Designing a minibinder against an anti-sigma factor antagonist

The target is an anti-sigma factor antagonist from Streptosporangiales: MMHADADESGFSWIVTQQDGVAVLSATGDLDLASADEFHHGLSEAIAQAAPPLVVADMGAVEFCDSSGLNALIRASNAVESAGGRLVLSGLRPRLSRLLLVTGLDKHFAAADDVAAAASLLTSPDDARTTCA

We begin with this 65-residue minibinder: PPKRKLELKPGIYKGPDGEILVFVIDSEDYEFTDEEIELVEKARQGKASDEELKKFHELERKVLQ

Predicted starting complex, target first:
Amino acid sequence: MMHADADESGFSWIVTQQDGVAVLSATGDLDLASADEFHHGLSEAIAQAAPPLVVADMGAVEFCDSSGLNALIRASNAVESAGGRLVLSGLRPRLSRLLLVTGLDKHFAAADDVAAAASLLTSPDDARTTCA
Amino acid sequence: PPKRKLELKPGIYKGPDGEILVFVIDSEDYEFTDEEIELVEKARQGKASDEELKKFHELERKVLQ
């Protein structure tokens, strides 16, 4: 099922399927104003399968603040609680730096693009890696 | 009004009820008024009102740019 939505600030998302995983593609700023909408898109991605294998494609997200990072933490927790896994793709330099300076880079699996992220999610060697 | 540097570092903090609070402000190149510091401290401690949280995120956006 594909669903797209946008808020007044221009934040939008779409959920698609690629290589056996759900892909949540976000566009715009991930911040206080868009966090709830991001969560709605995540819930749609989780609903695609059990267990949910989700790529959050952040390639069109250039700005992210503390509320945005908290939304990513909530997203990871929600996917894990549903028995699934989340991988981030396309991290722009500013978002990548925010993850690094906060120490969150150690808590998310990330890949350069959606195909690479999907490969991590479907790889037997990486299926249970959430530590370190 | 006088301005000074904020002593907090980016990181993950525990709030008073055990919630996870993410702090991203790196103040090395930015100086804050006393009012701004009070706002940041309220937000970090989970004591900010809804209106104060909006102001905090406006400040955060200014600093992060």
């Amino acid at each position: 099922m594909m669903h797209a939505d946008a808020d007044e600030s221009g934040f939008s998302w779409i959920v698609t399927q690629q290589d056996g995983v759900a892909v949540l593609s976000a566009t715009g700023d991930l911040d206080l104003a868009s966090a709830d909408e991001f969560h709605h898109g995540l819930s749609e991605a989780i609903a695609q399968a059990a267990p949910p294998l989700v790529v959050a494609d952040m390639g069109a997200v250039e700005f992210c603040d503390s509320s945005g990072l908290n939304a990513l933490i909530r997203a990871s927790n929600a996917v894990e609680s549903a028995g699934g896994r989340l991988v981030l793709s396309g991290l722009r330099p500013r978002l990548s730096r925010l993850l690094l300076v906060t120490g969150l880079d150690k808590h998310f699996a990330a890949a350069d693009d959606v195909a690479a992220a999907a490969s991590l999610l479907t790889s037997p060697d990486d299926a249970r890696t959430t530590c370190a | 009004p006088p301005k000074r540097k904020l002593e907090l570092k980016p990181g993950i903090y525990k709030g008073p009820d055990g919630e996870i609070l993410v702090f991203v402000i790196d103040s090395e190149d930015y100086e804050f008024t006393d009012e701004e510091i009070e706002l940041v401290e309220k937000a970090r401690q989970g004591k900010a009102s809804d209106e104060e949280l909006k102001k905090f995120h406006e400040l955060e956006r200014k600093v992060l740019q």

The site we will look at combines helices and loops. The target's helices supply hydrophobic residues such as Leu32, Leu69, Ile73, Leu98, Val101 and Leu104, along with polar Ser66, Ser67, Asn70, Arg94 and Thr102. Its loops add Phe63 and the acidic Asp29, Asp31 and Asp65.

All structures here are computed, and every outcome comes from comparing predicted interfaces, with nothing measured. Each round swaps binder residues in the best design so far, the incumbent, and the swaps carry forward only if the variant beats it.

Round 1. We swap glutamate 60 to glutamine and arginine 61 to tryptophan, both in the binder's second helix. The starting design has no reliable placement on the target, so neither has contacts to report. The variant comes out behind in the prediction. Its placement is just as uncertain, leaving no structural explanation.

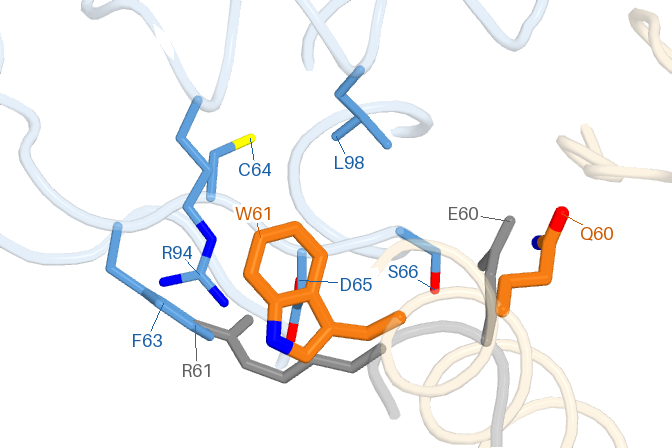
Glutamate 60 to glutamine and arginine 61 to tryptophan, with the old binder overlaid on the new pose, old side chains gray, new ones orange, and target residues including Phe63, Asp65 and Arg94 blue. Only one of the repeated predictions is pictured each time, with dashes for its possible hydrogen bonds; a bond that most other predictions lack is treated as absent in the text.

Round 2. Isoleucine 20 goes to leucine in the second strand, and valine 24 to proline in the adjoining loop, again with no dependable contacts beforehand. The modelled interface improves greatly, and both swaps carry forward. The binder now has a defined position, with Pro24 against the target's Ser66 and Leu69, and Leu20 grazing its Asn70. Proline may help by stiffening the loop, but we cannot divide the credit.

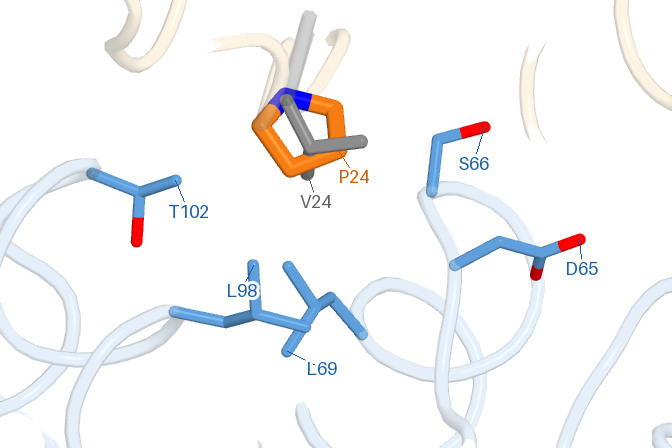
Valine 24 to proline, beside target Ser66, Leu69 and Leu98.

Round 3. We change isoleucine 12 to valine, proline 24 to valine, aspartate 26 to proline and phenylalanine 56 to tyrosine. Ile12, in the first strand, rests on target Leu104, and Pro24 on Ser66 and Leu69. Loop residue Asp26 forms a salt bridge with target Arg97, while Phe56, in the second helix, brushes Ser66. The combination is predicted to be harmful. Val12 keeps its partner and Val24 meets Ser66 and Leu98, but the salt bridge disappears, and binder Val22 trades target Thr102 and Leu104 for Ser66. Either loss could contribute.

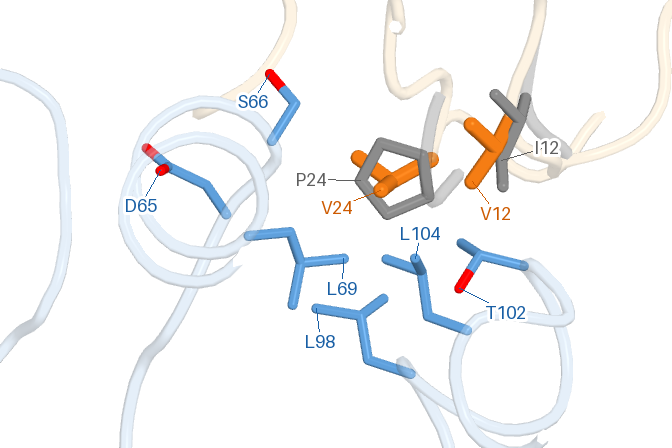
Proline 24 to valine and isoleucine 12 to valine, with target Ser66, Leu98 and Leu104.

Round 4. The swaps are glycine 11 to asparagine, proline 24 to threonine, phenylalanine 56 to histidine and arginine 61 to isoleucine. Gly11, in the first strand, skims target Val101 and Thr102, and Pro24 and Phe56 sit as before. Arg61 forms salt bridges with target Asp29 and Asp31 and lies against Phe63. The modelled interface deteriorates sharply. No trustworthy placement remains, perhaps because isoleucine cannot pair with those acids, though the other swaps may share the blame.

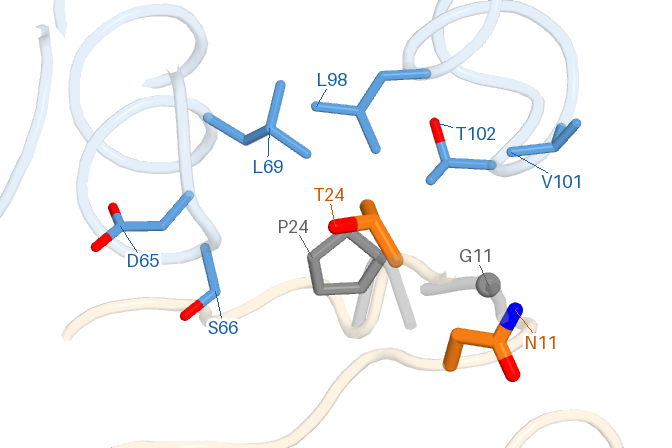
Proline 24 to threonine and glycine 11 to asparagine, near target Ser66, Val101 and Thr102.

Round 5. We swap only histidine 57 to asparagine. From the second helix, this histidine leans on target Leu32 and hydrogen-bonds to Ser67. The prediction puts the variant behind. Asn57 finds a hydrogen bond to target Asp65 but gives up both earlier contacts, suggesting that a polar link alone is not enough here.

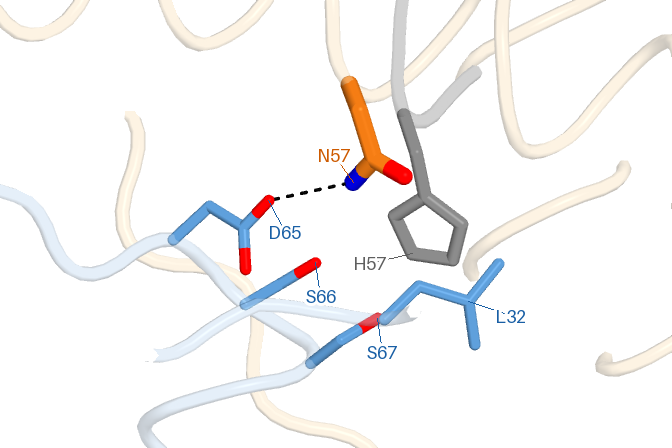
Histidine 57 to asparagine, among target Leu32, Asp65 and Ser67.

Round 6. We change leucine 20 to threonine, phenylalanine 23 to asparagine, proline 24 to valine and the binder's own aspartate 29 to asparagine. Strand residues Leu20 and Phe23 only graze target Asn70 and Thr102 respectively, Pro24 meets Ser66 and Leu69, and loop residue Asp29 has no lasting partner. This variant comes out ahead in the prediction and becomes the incumbent. Thr20 reaches target Ile73 and Val24 lies against Ser66 and Leu98, while the asparagines add no contacts. Binder Pro10 settles on target Thr102, and Val22 gains a backbone hydrogen bond to Asn70. A better-seated strand may outweigh two losses: the Asp26 salt bridge and the packing of Glu60 on target Asp65. No single swap can claim the gain.

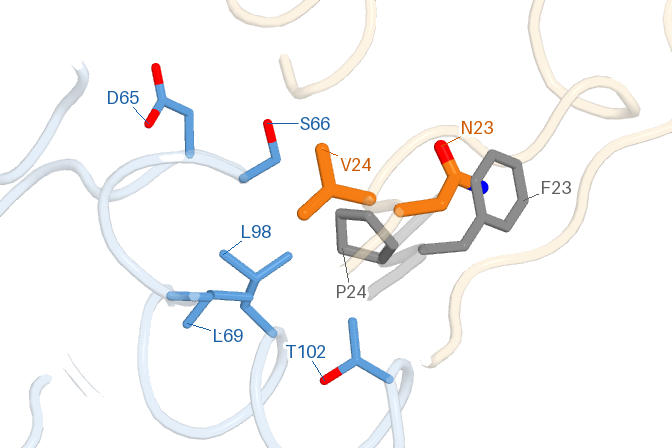
Proline 24 to valine and phenylalanine 23 to asparagine, with target Ser66, Leu98 and Thr102.

Round 7. In the second helix, we swap lysine 54 to glutamate and histidine 57 to glutamate. Lys54 has no consistent contact, while His57 still engages target Leu32 and Ser67. The modelled interface deteriorates. Glu57 keeps Leu32 but loses the hydrogen bond and brings negative charge near target Asp31 and Asp65. Repulsion is a likely cause, possibly compounded by the charge reversal at 54.

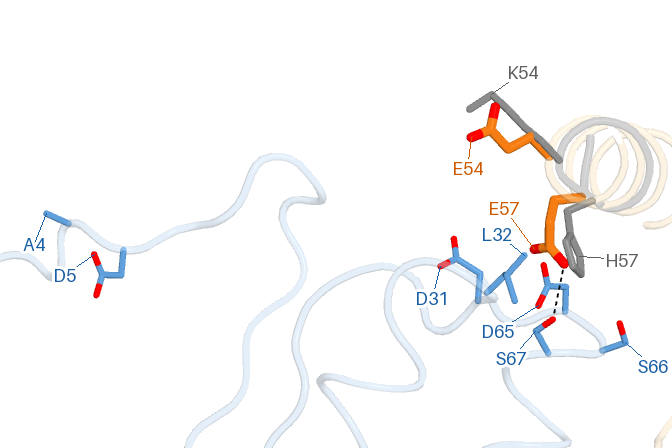
Histidine 57 to glutamate and lysine 54 to glutamate, with target Asp31, Leu32 and Asp65.

Round 8. Isoleucine 12 goes to arginine, glutamate 51 to aspartate, phenylalanine 56 to tyrosine and arginine 61 to proline. Ile12 contacts target Leu104, Phe56 brushes Ser66, and Arg61 holds the acidic pair and Phe63; helical Glu51 has no regular partner. The variant falls far behind in the prediction. It cannot be placed reliably, plausibly because arginine puts charge on a hydrophobic patch while proline removes salt bridges and strains the helix.

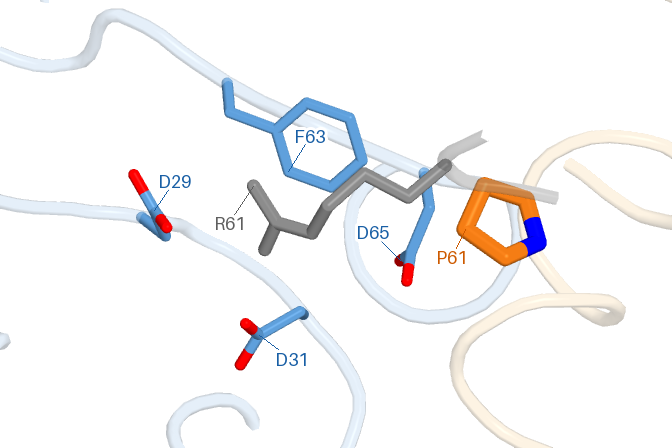
Arginine 61 to proline, overlaid on the earlier pose beside target Asp29, Asp31 and Phe63.

Round 9. We swap valine 22 to threonine, asparagine 23 to leucine, valine 24 to leucine and arginine 61 to methionine. Val22, in the second strand, nestles among target Leu69, Thr102 and Leu104, with its backbone bonded to Asn70. Asn23 skims Thr102, Val24 meets Ser66 and Leu98, and Arg61 has its salt bridges. Together the swaps are predicted to be very harmful. The binder loses its defined position. A hydroxyl among hydrophobic residues could be costly, as could the missing positive charge.

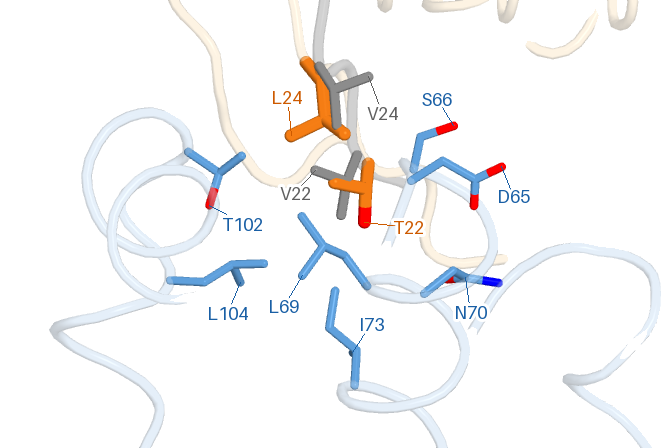
Valine 22 to threonine and valine 24 to leucine, near target Leu69, Asn70 and Leu104.

Round 10. The swaps are proline 10 to phenylalanine, isoleucine 12 to glutamine, arginine 61 to isoleucine and leucine 64 to tyrosine. Loop residue Pro10 covers target Val101 and Thr102, and Ile12 covers Leu104. In the helix, Arg61 pairs with the acids and Leu64 rests on target Phe63 and Asp65. The modelled interface deteriorates severely. With no dependable placement, we can only infer that disturbing both contact regions at once is too much.

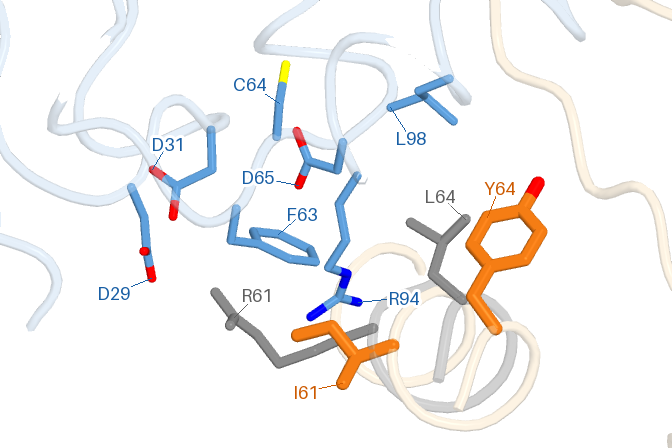
Leucine 64 to tyrosine and arginine 61 to isoleucine, overlaid on the earlier pose near target Asp31, Phe63 and Arg94.

Round 11. We change histidine 57 to tryptophan, replacing the side chain that touches target Leu32 and Ser67. The prediction leaves this variant far behind. Trp57 retains Leu32 but lacks the hydrogen bond, and binder Val22 picks up packing against target Asn70. The larger ring probably fits this partly polar spot poorly.

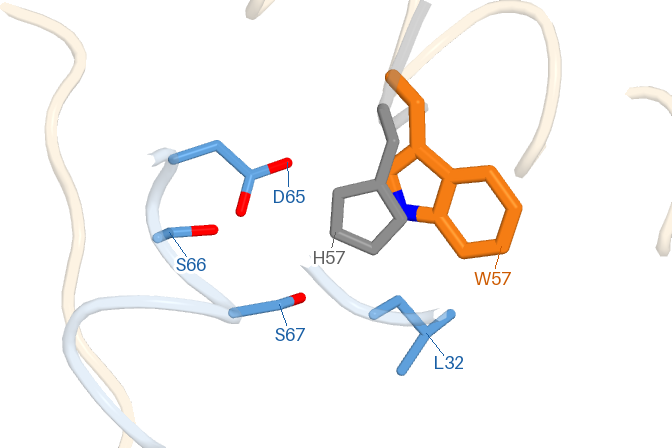
Histidine 57 to tryptophan, among target Leu32, Asp65 and Ser67.

Round 12. We change histidine 57 to serine, starting from the same contacts with target Leu32 and Ser67. The swap is predicted to be helpful, and Ser57 joins the incumbent. It keeps Leu32 while hydrogen-bonding to target Asp65, and binder Glu60 regains its packing on Asp65. Serine seems to do both jobs, where asparagine and tryptophan each manage one, and its small size may let the helix settle closer.

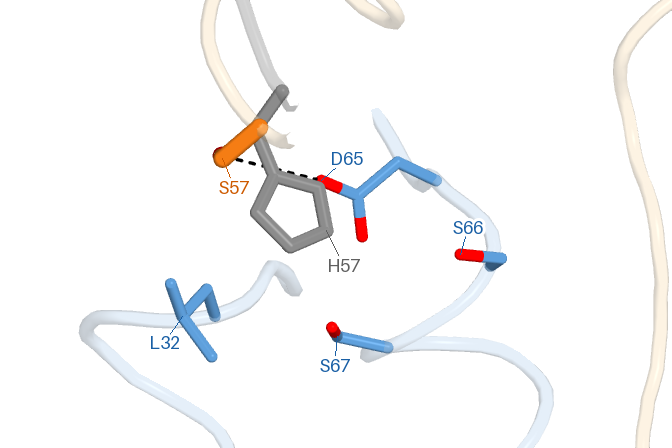
Histidine 57 to serine, among target Leu32, Asp65 and Ser67.

Round 13. Isoleucine 12 goes to valine and serine 57 to tryptophan. Ile12 touches target Leu104, and Ser57 engages Leu32 and Asp65. The modelled interface deteriorates greatly. Both leucine contacts survive, but the hydrogen bond to Asp65 goes, binder Val22 loses its Asn70 bond and Thr102 contact, and Glu60 slips off Asp65. Tryptophan is the likelier culprit, given its effect alone in round 11.

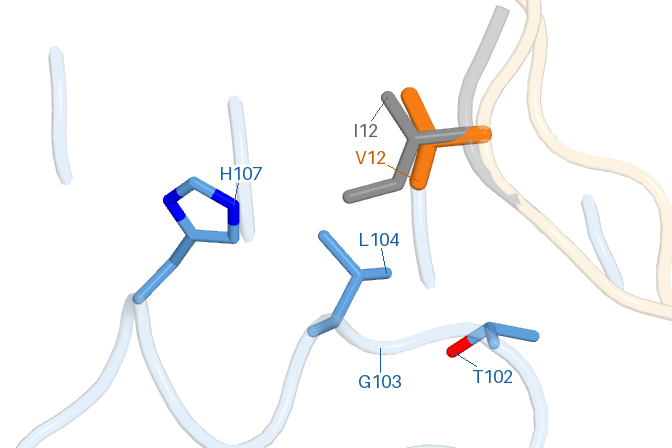
Isoleucine 12 to valine, beside target Thr102, Leu104 and His107.

Round 14. We swap leucine 21 to tyrosine and valine 24 to proline. Leu21, in the second strand, grazes target Asn70, and Val24 lies against Ser66 and Leu98. The pair is predicted to be strongly harmful. Tyr21 still only grazes Asn70, and Pro24 exchanges Leu98 for Leu69. Binder Val22 gains packing on Asn70, while Leu64 loses target Phe63, hinting at a shift of the whole binder. Proline is part of the gain in round 2, so the cause may be the tyrosine or proline's changed surroundings.

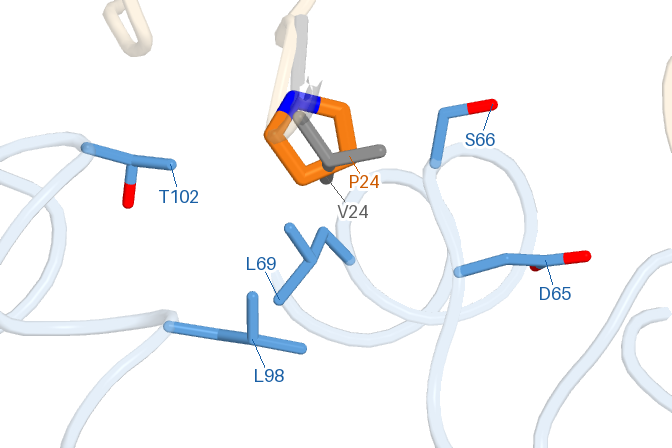
Valine 24 to proline, with target Ser66, Leu69 and Leu98.

Round 15. We change leucine 21 to methionine, leucine 53 to isoleucine, lysine 54 to arginine and glutamate 60 to proline. Leu21 skims target Asn70, and helical Leu53 and Lys54 skim Leu32. Glu60 lies against target Asp65, despite their like charges, and against Ser66, hydrogen-bonding to that serine's backbone and side chain. The variant comes out far behind in the prediction. Its position becomes uncertain, probably because proline removes those bonds and distorts the helix, though its effect is not isolated.

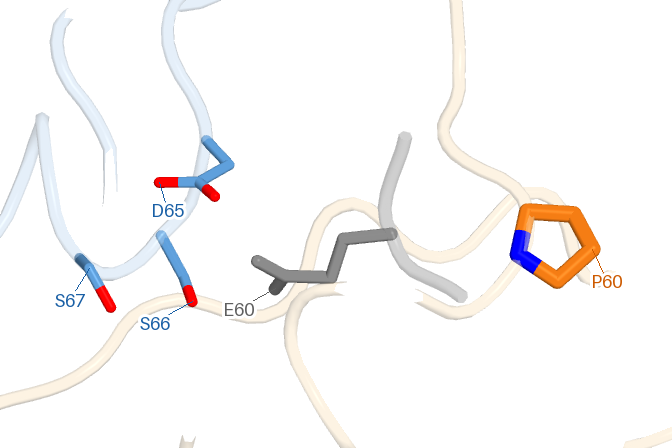
Glutamate 60 to proline, overlaid on the earlier pose beside target Asp65, Ser66 and Ser67.

Round 16. Valine 24 goes to proline and serine 57 to tryptophan. The valine contacts target Ser66 and Leu98, and the serine Leu32 and Asp65. The modelled interface deteriorates steeply. No reliable contacts remain to inspect, but the result fits the idea that position 57 has little room for tryptophan.

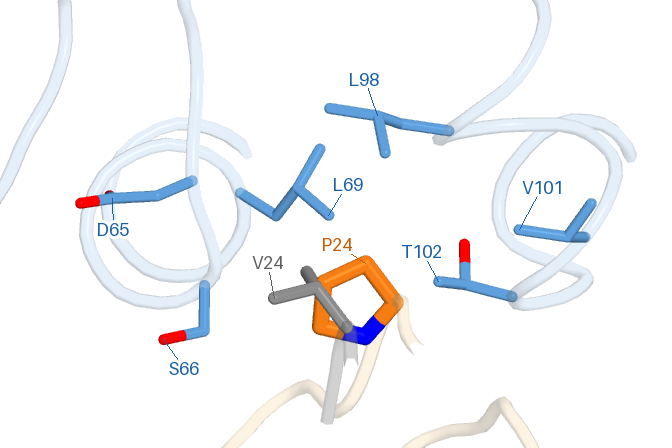
Valine 24 to proline, near target Ser66, Leu98 and Val101.

Round 17. We swap phenylalanine 56 to isoleucine, at a helix position that only brushes target Ser66. The change is predicted to be very harmful. Ile56 makes no lasting contact, and binder Val22 loses its backbone hydrogen bond to target Asn70. The ring's own contact hardly explains so large an effect, so it may instead support the binder's fold.

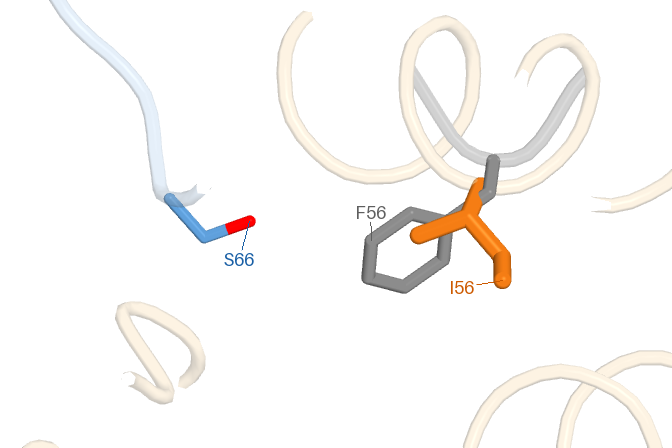
Phenylalanine 56 to isoleucine, beside target Ser66.

The best design overall is the incumbent from round 12: PPKRKLELKPGIYKGPDGETLVNVIDSENYEFTDEEIELVEKARQGKASDEELKKFSELERKVLQ

It differs from the start by Thr20, Asn23, Asn29 and Ser57, with position 24 back at valine. It comes out far ahead of the start in the prediction, with a confidently modelled interface.

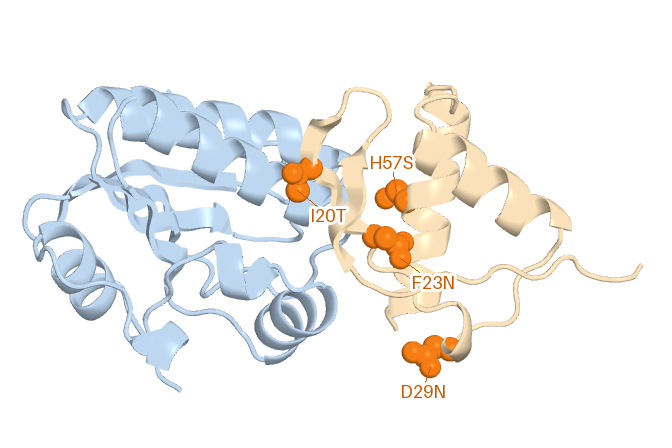
The final complex, with the target pale blue, the binder pale orange, and side chains that differ from the start as orange spheres.

So what does this target want? Against its hydrophobic patch, the predictions favor compact nonpolar binder residues: Pro10 on Val101 and Thr102, Ile12 on Leu104, Val24 on Leu98 and Ser66, and Val22 among Leu69, Thr102 and Leu104, with its backbone bonded to Asn70. From the binder's helix, they favor a small polar residue at 57 that reaches both Leu32 and Asp65. That helix also offers Glu60 for hydrogen bonds to target Ser66, a positive Arg61 for Asp29 and Asp31, and a hydrophobic Leu64 for Phe63, with a backbone hydrogen bond to Arg94.

Single swaps argue against tryptophan or asparagine at 57 and against isoleucine in place of Phe56. Less firmly, because those swaps come in groups, the predictions disfavor extra negative charge near the target's aspartates, polar residues at 12 and 22, proline in the second helix, and the loss of Arg61.